# Designing a minibinder against an Hsp20/alpha crystallin family protein

Target, an Hsp20/alpha crystallin family protein: MQEVKEKNRYITSPEVCSWADDESEIYKIEIQLPGVEKEEIKLKMHEDSFFVKGETTDTVYIGSFAICCPVKPEETKATYKQGLLKIEVPFKESEYKTVDVKIE

Starting binder: GRSEELREELERLISEVREGGDEELFEQLMEALRPYAGDEEWENLADALDFARDDPDVLEDVLEAIEEVIESAS

Folding the sequences together gives this model.
Amino acid sequence: MQEVKEKNRYITSPEVCSWADDESEIYKIEIQLPGVEKEEIKLKMHEDSFFVKGETTDTVYIGSFAICCPVKPEETKATYKQGLLKIEVPFKESEYKTVDVKIE
Amino acid sequence: GRSEELREELERLISEVREGGDEELFEQLMEALRPYAGDEEWENLADALDFARDDPDVLEDVLEAIEEVIESAS
């Protein structure tokens, strides 16, 4: 037995903008979820991607997005106001190994 | 007729994925979805399904969205 059906809702991915804040080493993400109530938002963070879902009576925003550099998901901070979800998450520190490559 | 048979096959695949989908079942589901979804919509759902493979809560959300796509295309 299906709980919610028929909606014929518009299924789409939300608009996402993201960037790195050089001074704070924070990855910032802004997601537009117009008309979505805060309690209807689901946000899941991995080290290299995130999933977001938000729904209204006639639209389901759903999508997953890659993050270019690893972050610390446990330190994510998210706030939501008037259809804009703002996310701040610190980058993981990387350890680089440099090697000389012989050209054959 | 045939559209009903294709929808029933999709519903079966969705049920099987709910019970314990693997990569092969995910691929079968997404290929069966192609006639019902636009290119961008299909790509978004495929990416979301991949994210969901280790998260049953997300998996249910993605499968419900797939069901709504199928309903809207009928």

All structures and binding effects described here came from computation, not experiment.

## Round 1

The binder's aspartate 55 was changed to asparagine, valine 62 to isoleucine, alanine 65 to valine and glutamate 68 to arginine. Asp55 and Glu68 had formed salt bridges with target Lys44 and Arg9, Ala65 had rested on target Ile62, and Val62 had only grazed the surface. With these mutations, predicted binding was far looser.

Asn55 hydrogen-bonded to target His46, Arg68 paired with target Glu55, and Ile62 and Val65 added packing. These gains apparently could not replace both original salt bridges and two backbone hydrogen bonds to target Ser64.

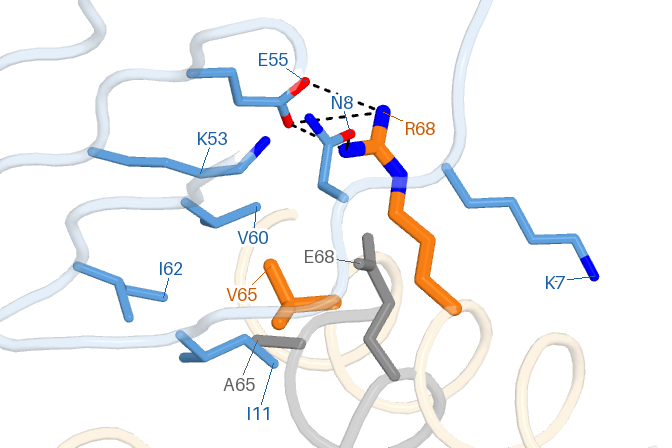
Glutamate 68 to arginine and alanine 65 to valine near target Ile11, Glu55 and Val60, with old side chains gray, new ones orange and target residues blue. These views use one predicted model apiece and draw its polar contacts as dashes; some don't hold up in repeat predictions, and the text doesn't count them.

## Round 2

Asparagine 44 was mutated to leucine, valine 58 to tyrosine and aspartate 61 to glutamine. On the target, Asn44 had hydrogen-bonded to Ser13, Val58 had touched Lys44 and Phe51, and Asp61 had paired with Lys42 and Lys53. Against the parent sequence, the variant likely lost heavily on binding.

Leu44 lay against target Thr12 and Ser13, while Tyr58 and Gln61 made hydrogen bonds. Removing a negative charge from between two lysines was a plausible cost.

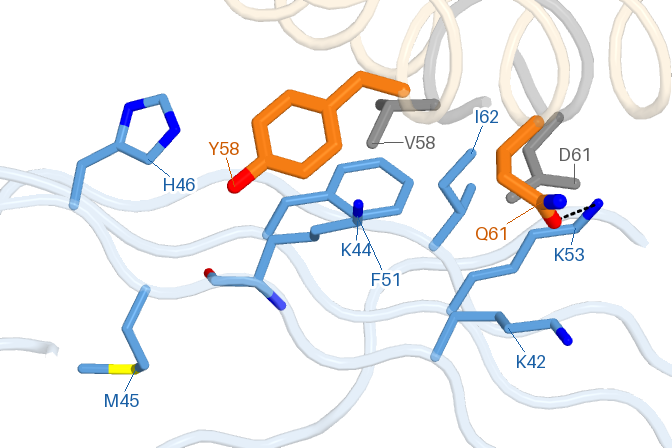
Aspartate 61 to glutamine and valine 58 to tyrosine beside target Lys42, Lys44, Phe51 and Lys53.

## Round 3

Aspartate 47, whose backbone bonded to target Ser64, was changed to threonine. Valine 58 to tryptophan and aspartate 61 to tryptophan again altered the residues facing target Phe51 and the lysines. The variant showed greatly reduced predicted binding.

Thr47 merely touched target Ser64. Both tryptophans packed on target Lys44 and Phe51, but the salt bridges of binder residues 57 to Lys44 and 61 to Lys42 and Lys53 disappeared, suggesting that bulk could not substitute for charge.

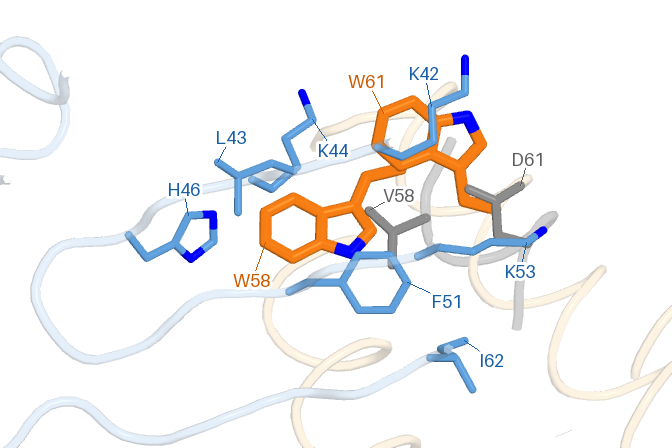
Aspartate 61 to tryptophan and valine 58 to tryptophan against target Lys42, Lys44, His46 and Phe51.

## Round 4

The mutations were phenylalanine 51 to tyrosine, valine 58 to threonine, valine 62 to alanine and glutamate 68 to leucine. Binder Phe51 had covered target Lys44, His46, Ser49, Phe50, Phe51 and Ser64, with the two valines near target Phe51 and Glu68 at target Arg9. Modelled binding became much looser.

Tyr51 kept most of that packing, Thr58 lost target Lys44, and Ala62 and Leu68 made only marginal contact. The missing salt bridge to target Arg9 may have contributed.

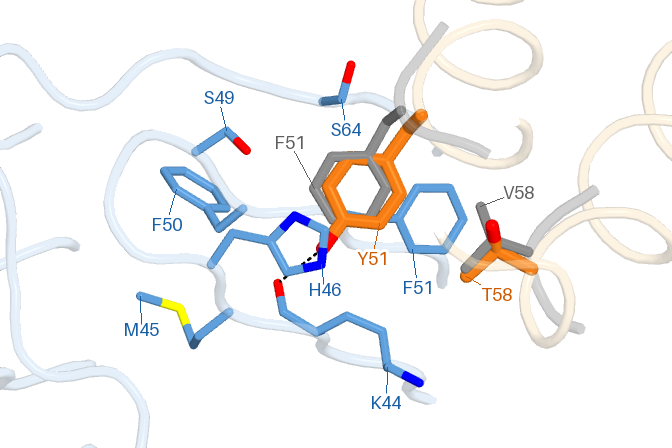
Phenylalanine 51 to tyrosine and valine 58 to threonine near target Lys44, His46 and Phe51.

## Round 5

Phenylalanine 51 to tyrosine was combined with glutamate 68 to lysine and serine 72 to tyrosine. Besides the aromatic contacts and the bridge to target Arg9, this affected a serine that had only brushed target Asn8 and Arg9. The combination likely fell far behind the parent sequence on binding.

Tyr51 hydrogen-bonded to target His46 and Ser49, and Tyr72 packed along target Arg9 to Ile11. Lys68 turned to target Glu55, as arginine had, again suggesting that this partner was a poor replacement for Arg9.

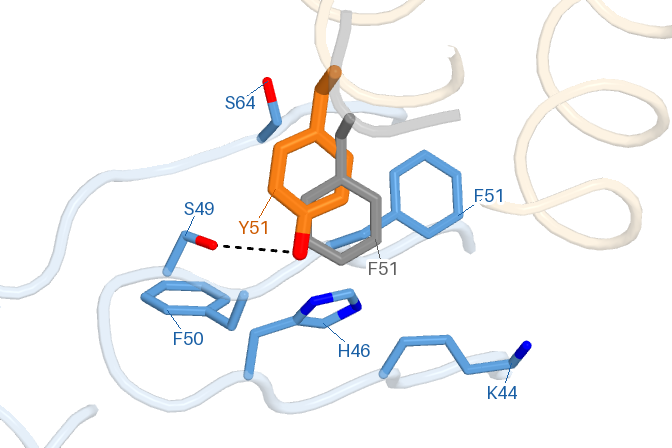
Phenylalanine 51 to tyrosine among target His46, Ser49, Phe51 and Ser64.

## Round 6

Glutamate 41 was changed to leucine, valine 58 to alanine, alanine 65 to valine and serine 72 to glutamine. Glu41 and Ser72 had scarcely reached the target, Val58 had touched its Lys44 and Phe51, and Ala65 its Ile62. The variant showed improved predicted binding and became the parent sequence.

Val65 spanned target Ile11 and Ile62, while Gln72 touched target Asn8 and bonded to the Arg9 backbone. Ala58 kept valine's contacts, and Leu41 remained marginal. Added packing with the salt bridges intact probably outweighed lost backbone bonds to target Ser64, although no mutation could be credited alone.

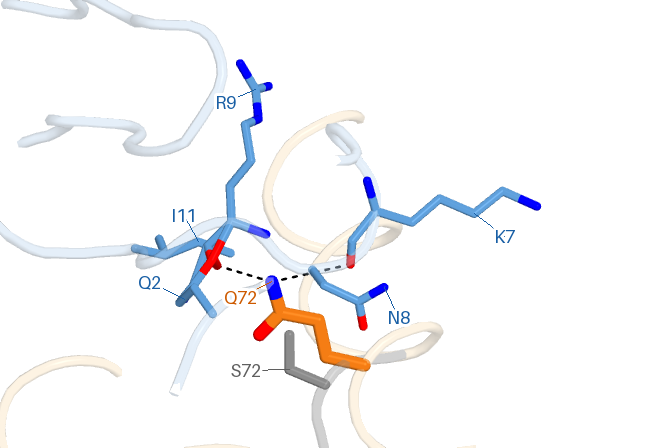
Serine 72 to glutamine beside target Asn8 and Arg9.

## Round 7

Asparagine 44 was mutated to histidine, aspartate 61 to tryptophan and glutamine 72 to isoleucine. Their target partners had been Ser13, the Lys42 and Lys53 pair, and Asn8 and Arg9, respectively. Much looser binding was predicted.

The binder shifted, bringing His44 to target Ser64 and Ile72 onto target Arg9 and Ile11. Trp61 offered only packing, and binder Asp55 left target Lys44, so lost charge pairing was again a likely cause.

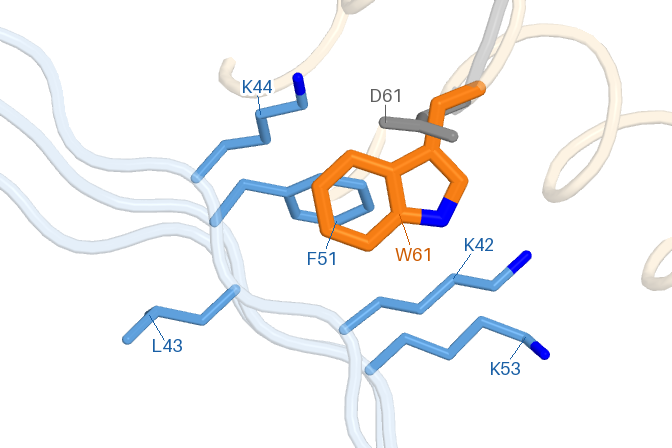
Aspartate 61 to tryptophan near target Lys42, Lys44 and Phe51, with the old binder laid onto the new pose.

## Round 8

Phenylalanine 51 to isoleucine, aspartate 55 to alanine and glutamate 68 to glutamine replaced the ring on target Phe51 and the partners of target Lys44 and Arg9. Against the parent sequence, the variant likely lost by a wide margin on binding.

It could not be placed reliably on the target, so its contacts were unknown. Removing the ring and two charges together may have left too little anchorage.

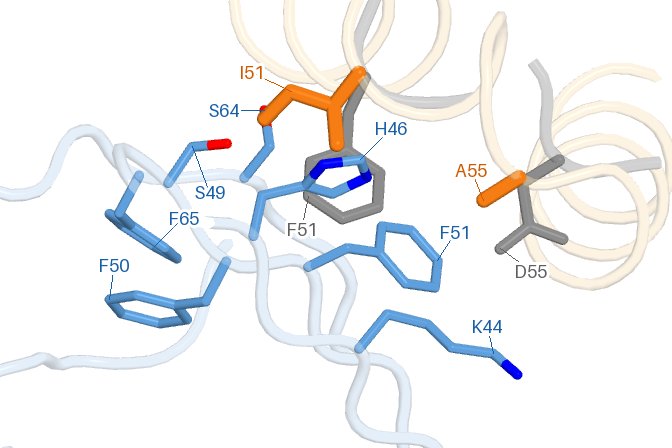
Phenylalanine 51 to isoleucine and aspartate 55 to alanine, shown with target Lys44, His46 and Phe51.

## Round 9

Leucine 41 was changed to histidine, alanine 58 to leucine and glutamate 68 to aspartate. Leu41 had skimmed target Ile11, Ala58 had touched target Lys44 and Phe51, and Glu68 had met target Arg9 and Ile11. The variant showed sharply reduced computed binding.

His41 bonded to the backbone of target Ile11, whereas Asp68 kept the salt bridge but lost its packing. Leu58 extended to target Lys42 and perhaps crowded binder Asp61, which lost target Lys53.

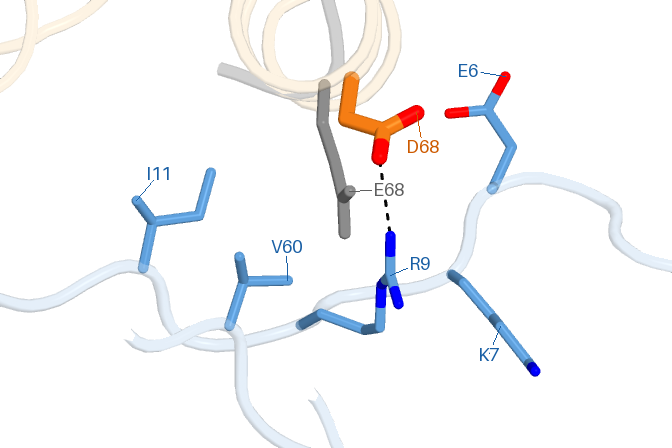
Glutamate 68 to aspartate near target Arg9 and Ile11.

## Round 10

Asparagine 44, the partner of target Ser13, was changed to leucine. Glutamate 71 to arginine and alanine 73 to asparagine altered residues without lasting target contact. Predicted binding held about steady, and the parent sequence was retained.

Leu44 packed on target Thr12, Ser13 and Ile62, while the other two stayed off the interface. Nonpolar contact seemed to compensate roughly for the lost hydrogen bond.

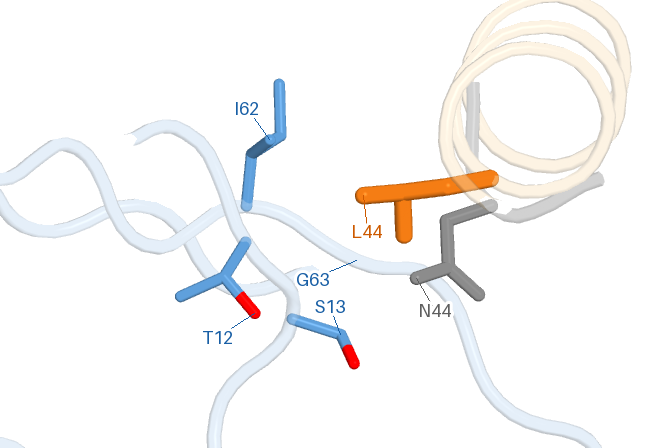
Asparagine 44 to leucine beside target Thr12, Ser13 and Ile62.

## Round 11

Asparagine 44 to leucine returned, with alanine 48 to asparagine and aspartate 55 to histidine. The old residues had contacted target Ser13, Phe51 and Lys44, respectively. The variant likely won on binding and replaced the parent sequence.

Leu44 covered target Ile11, Thr12, Ser13 and Ile62. Asn48 packed on target Ile62 and Gly63 and hydrogen-bonded to both the backbone and side chain of Ser64. His55 gave up the salt bridge to touch target His46 and bond to Ser49. Since leucine had only tied in round 10, the gain probably required Asn48, His55 or both.

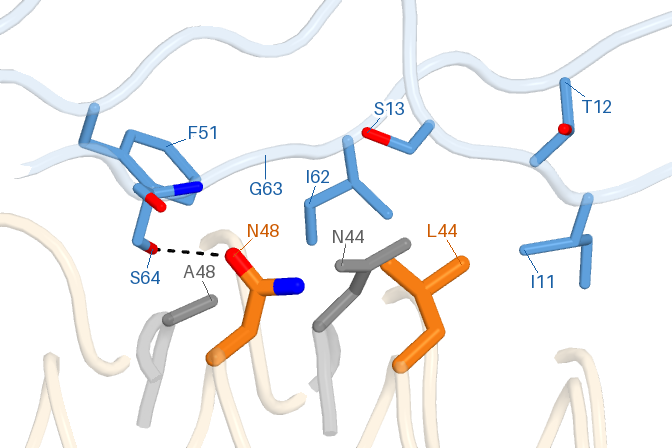
Asparagine 44 to leucine and alanine 48 to asparagine along target Ile11, Ser13, Ile62 and Ser64.

## Round 12

The mutations were leucine 41 to glycine, phenylalanine 51 to proline, valine 65 to leucine and glutamine 72 to asparagine. On the target, Leu41 and Val65 had shared Ile11, the ring had covered His46 and Phe51, and Gln72 had held Arg9. The variant showed far weaker predicted binding.

Gly41 and Pro51 made no lasting contact, Leu65 touched only target Val60, and Asn72 bonded to the backbone of target Lys7. Lost hydrophobic packing was the likely cost, and glycine and proline may also have destabilized their helix.

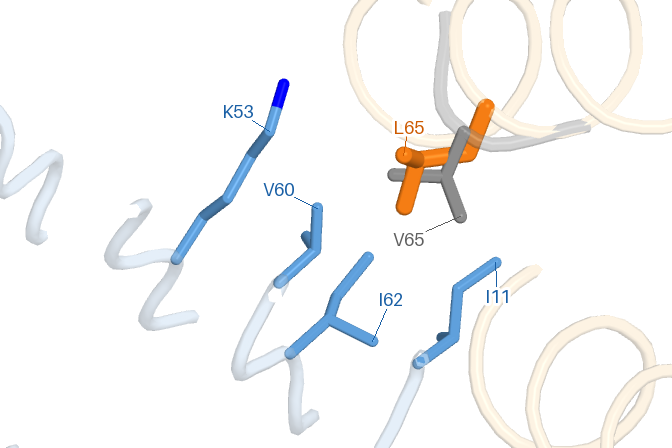
Valine 65 to leucine among target Ile11, Lys53, Val60 and Ile62.

## Round 13

Serine 3, away from the interface, was mutated to arginine, leucine 44 to asparagine and asparagine 48 to serine. The latter two had shared target Ile62, with Asn48 also gripping target Ser64. Modelled binding loosened greatly.

Arg3 stayed clear of the target. Asn44 bonded to the backbone of target Ile62, and Ser48 made only a backbone bond to target Ser64. Both had lost their packing, suggesting that this pair of positions mattered.

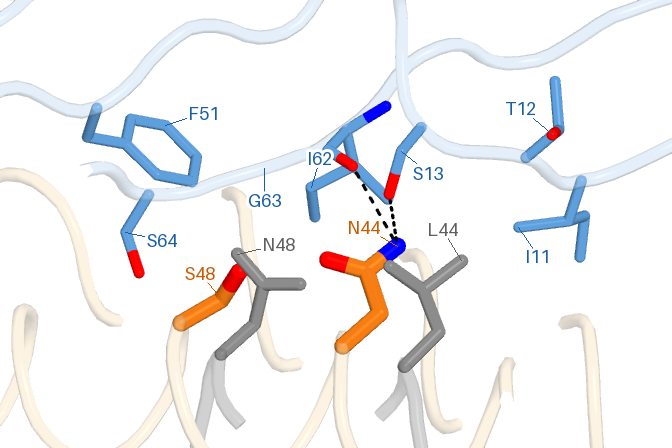
Leucine 44 to asparagine and asparagine 48 to serine near target Ile11, Ile62 and Ser64.

## Round 14

Leucine 41 was changed to methionine, leucine 44 to arginine and phenylalanine 51 to valine. Both leucines had touched target Ile11, and the ring had reached target His46, Ser49, Phe51 and Ser64. The variant likely lost badly to the parent sequence on binding.

Met41 preserved its contact, but Arg44 met only target Ser13, and Val51 only target Ser64 and Phe65. Losing cover over target Ile62 and Phe51 probably contributed.

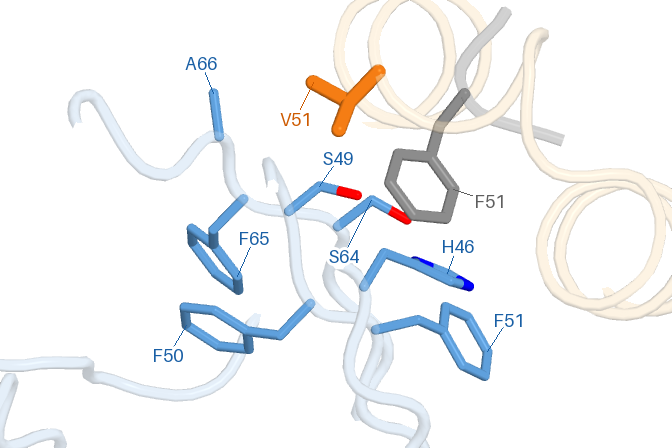
Phenylalanine 51 to valine near target Phe51, Ser64 and Phe65.

## Round 15

Leucine 44 was mutated to lysine, asparagine 48 to glutamine, histidine 55 to phenylalanine and aspartate 61 to asparagine. Their target partners had included Ile62, Ser64, Ser49 and Lys42, respectively. The variant showed much poorer predicted binding.

No dependable binding geometry emerged, so contacts could not explain the result, though disturbing so many sites at once was a plausible cause.

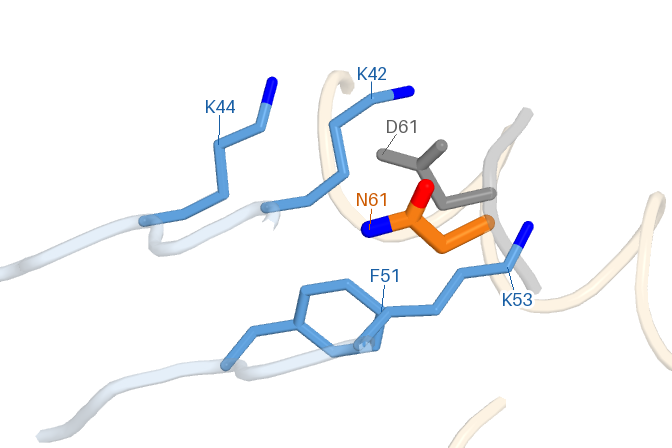
Aspartate 61 to asparagine near target Lys42 and Lys53, with the variant laid onto the earlier design's pose.

## Round 16

Aspartate 39 was changed to glutamate, asparagine 48 to proline, alanine 52 to valine and proline 56 to alanine. Only Asn48 had made lasting contact, at target Ile62, Gly63 and Ser64. Predicted binding was looser.

Pro48 kept the packing but lost the hydrogen bonds to target Ser64, a likely cost. The other new residues stayed off the target, although indirect effects remained possible.

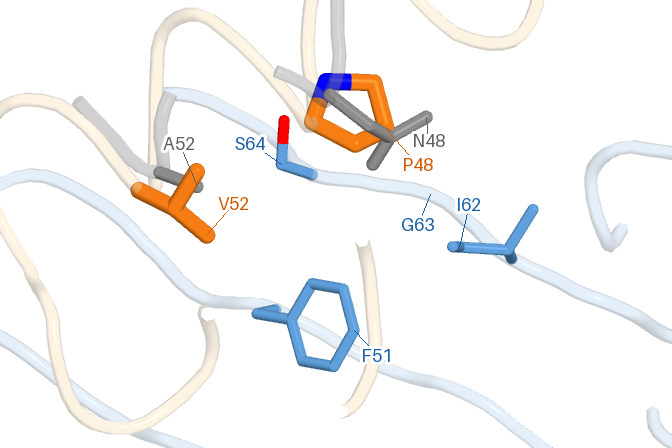
Asparagine 48 to proline and alanine 52 to valine near target Ile62, Gly63 and Ser64.

## The resulting design

The best design came from round 11 and retained the mutations of round 6. It was predicted to bind far better than the starting binder, with a confidently modelled interface.

Final binder: GRSEELREELERLISEVREGGDEELFEQLMEALRPYAGDELWELLADNLDFARDHPDALEDVLEVIEEVIEQAS

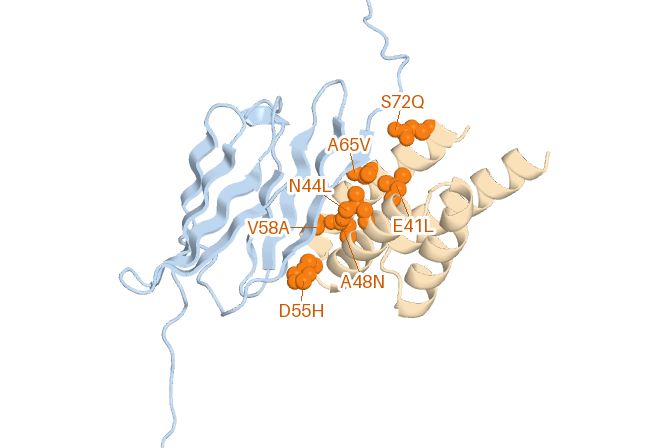
The final complex, with the target pale blue, the binder pale orange and side chains that differ from the start as orange spheres.

## What the predictions favored

The interface rested on the binder's third and fourth helices and their connecting loop. The predictions favored aliphatic side chains over target Ile11 and Ile62, supplied by Leu41, Leu44 and Val65. Around target Phe51, they favored the binder's own Phe51, a small residue at 58 and Val62.

The favored polar residues were Asn48 for target Ser64, His55 for target His46 and Ser49, and Gln72 for the backbone of target Arg9, with Asp57 bonding to target Lys44 and His46. Acidic residues suited the target's positive charges, with Asp61 facing Lys42, Glu64 facing Lys53 and Glu68 facing Arg9.

The predictions argued against replacing binder Phe51, Asp61 or Glu68, enlarging residue 58, or placing a positive charge at 44 or proline at 48. Because mutations always came in groups, these preferences were inferred from combinations rather than established one residue at a time.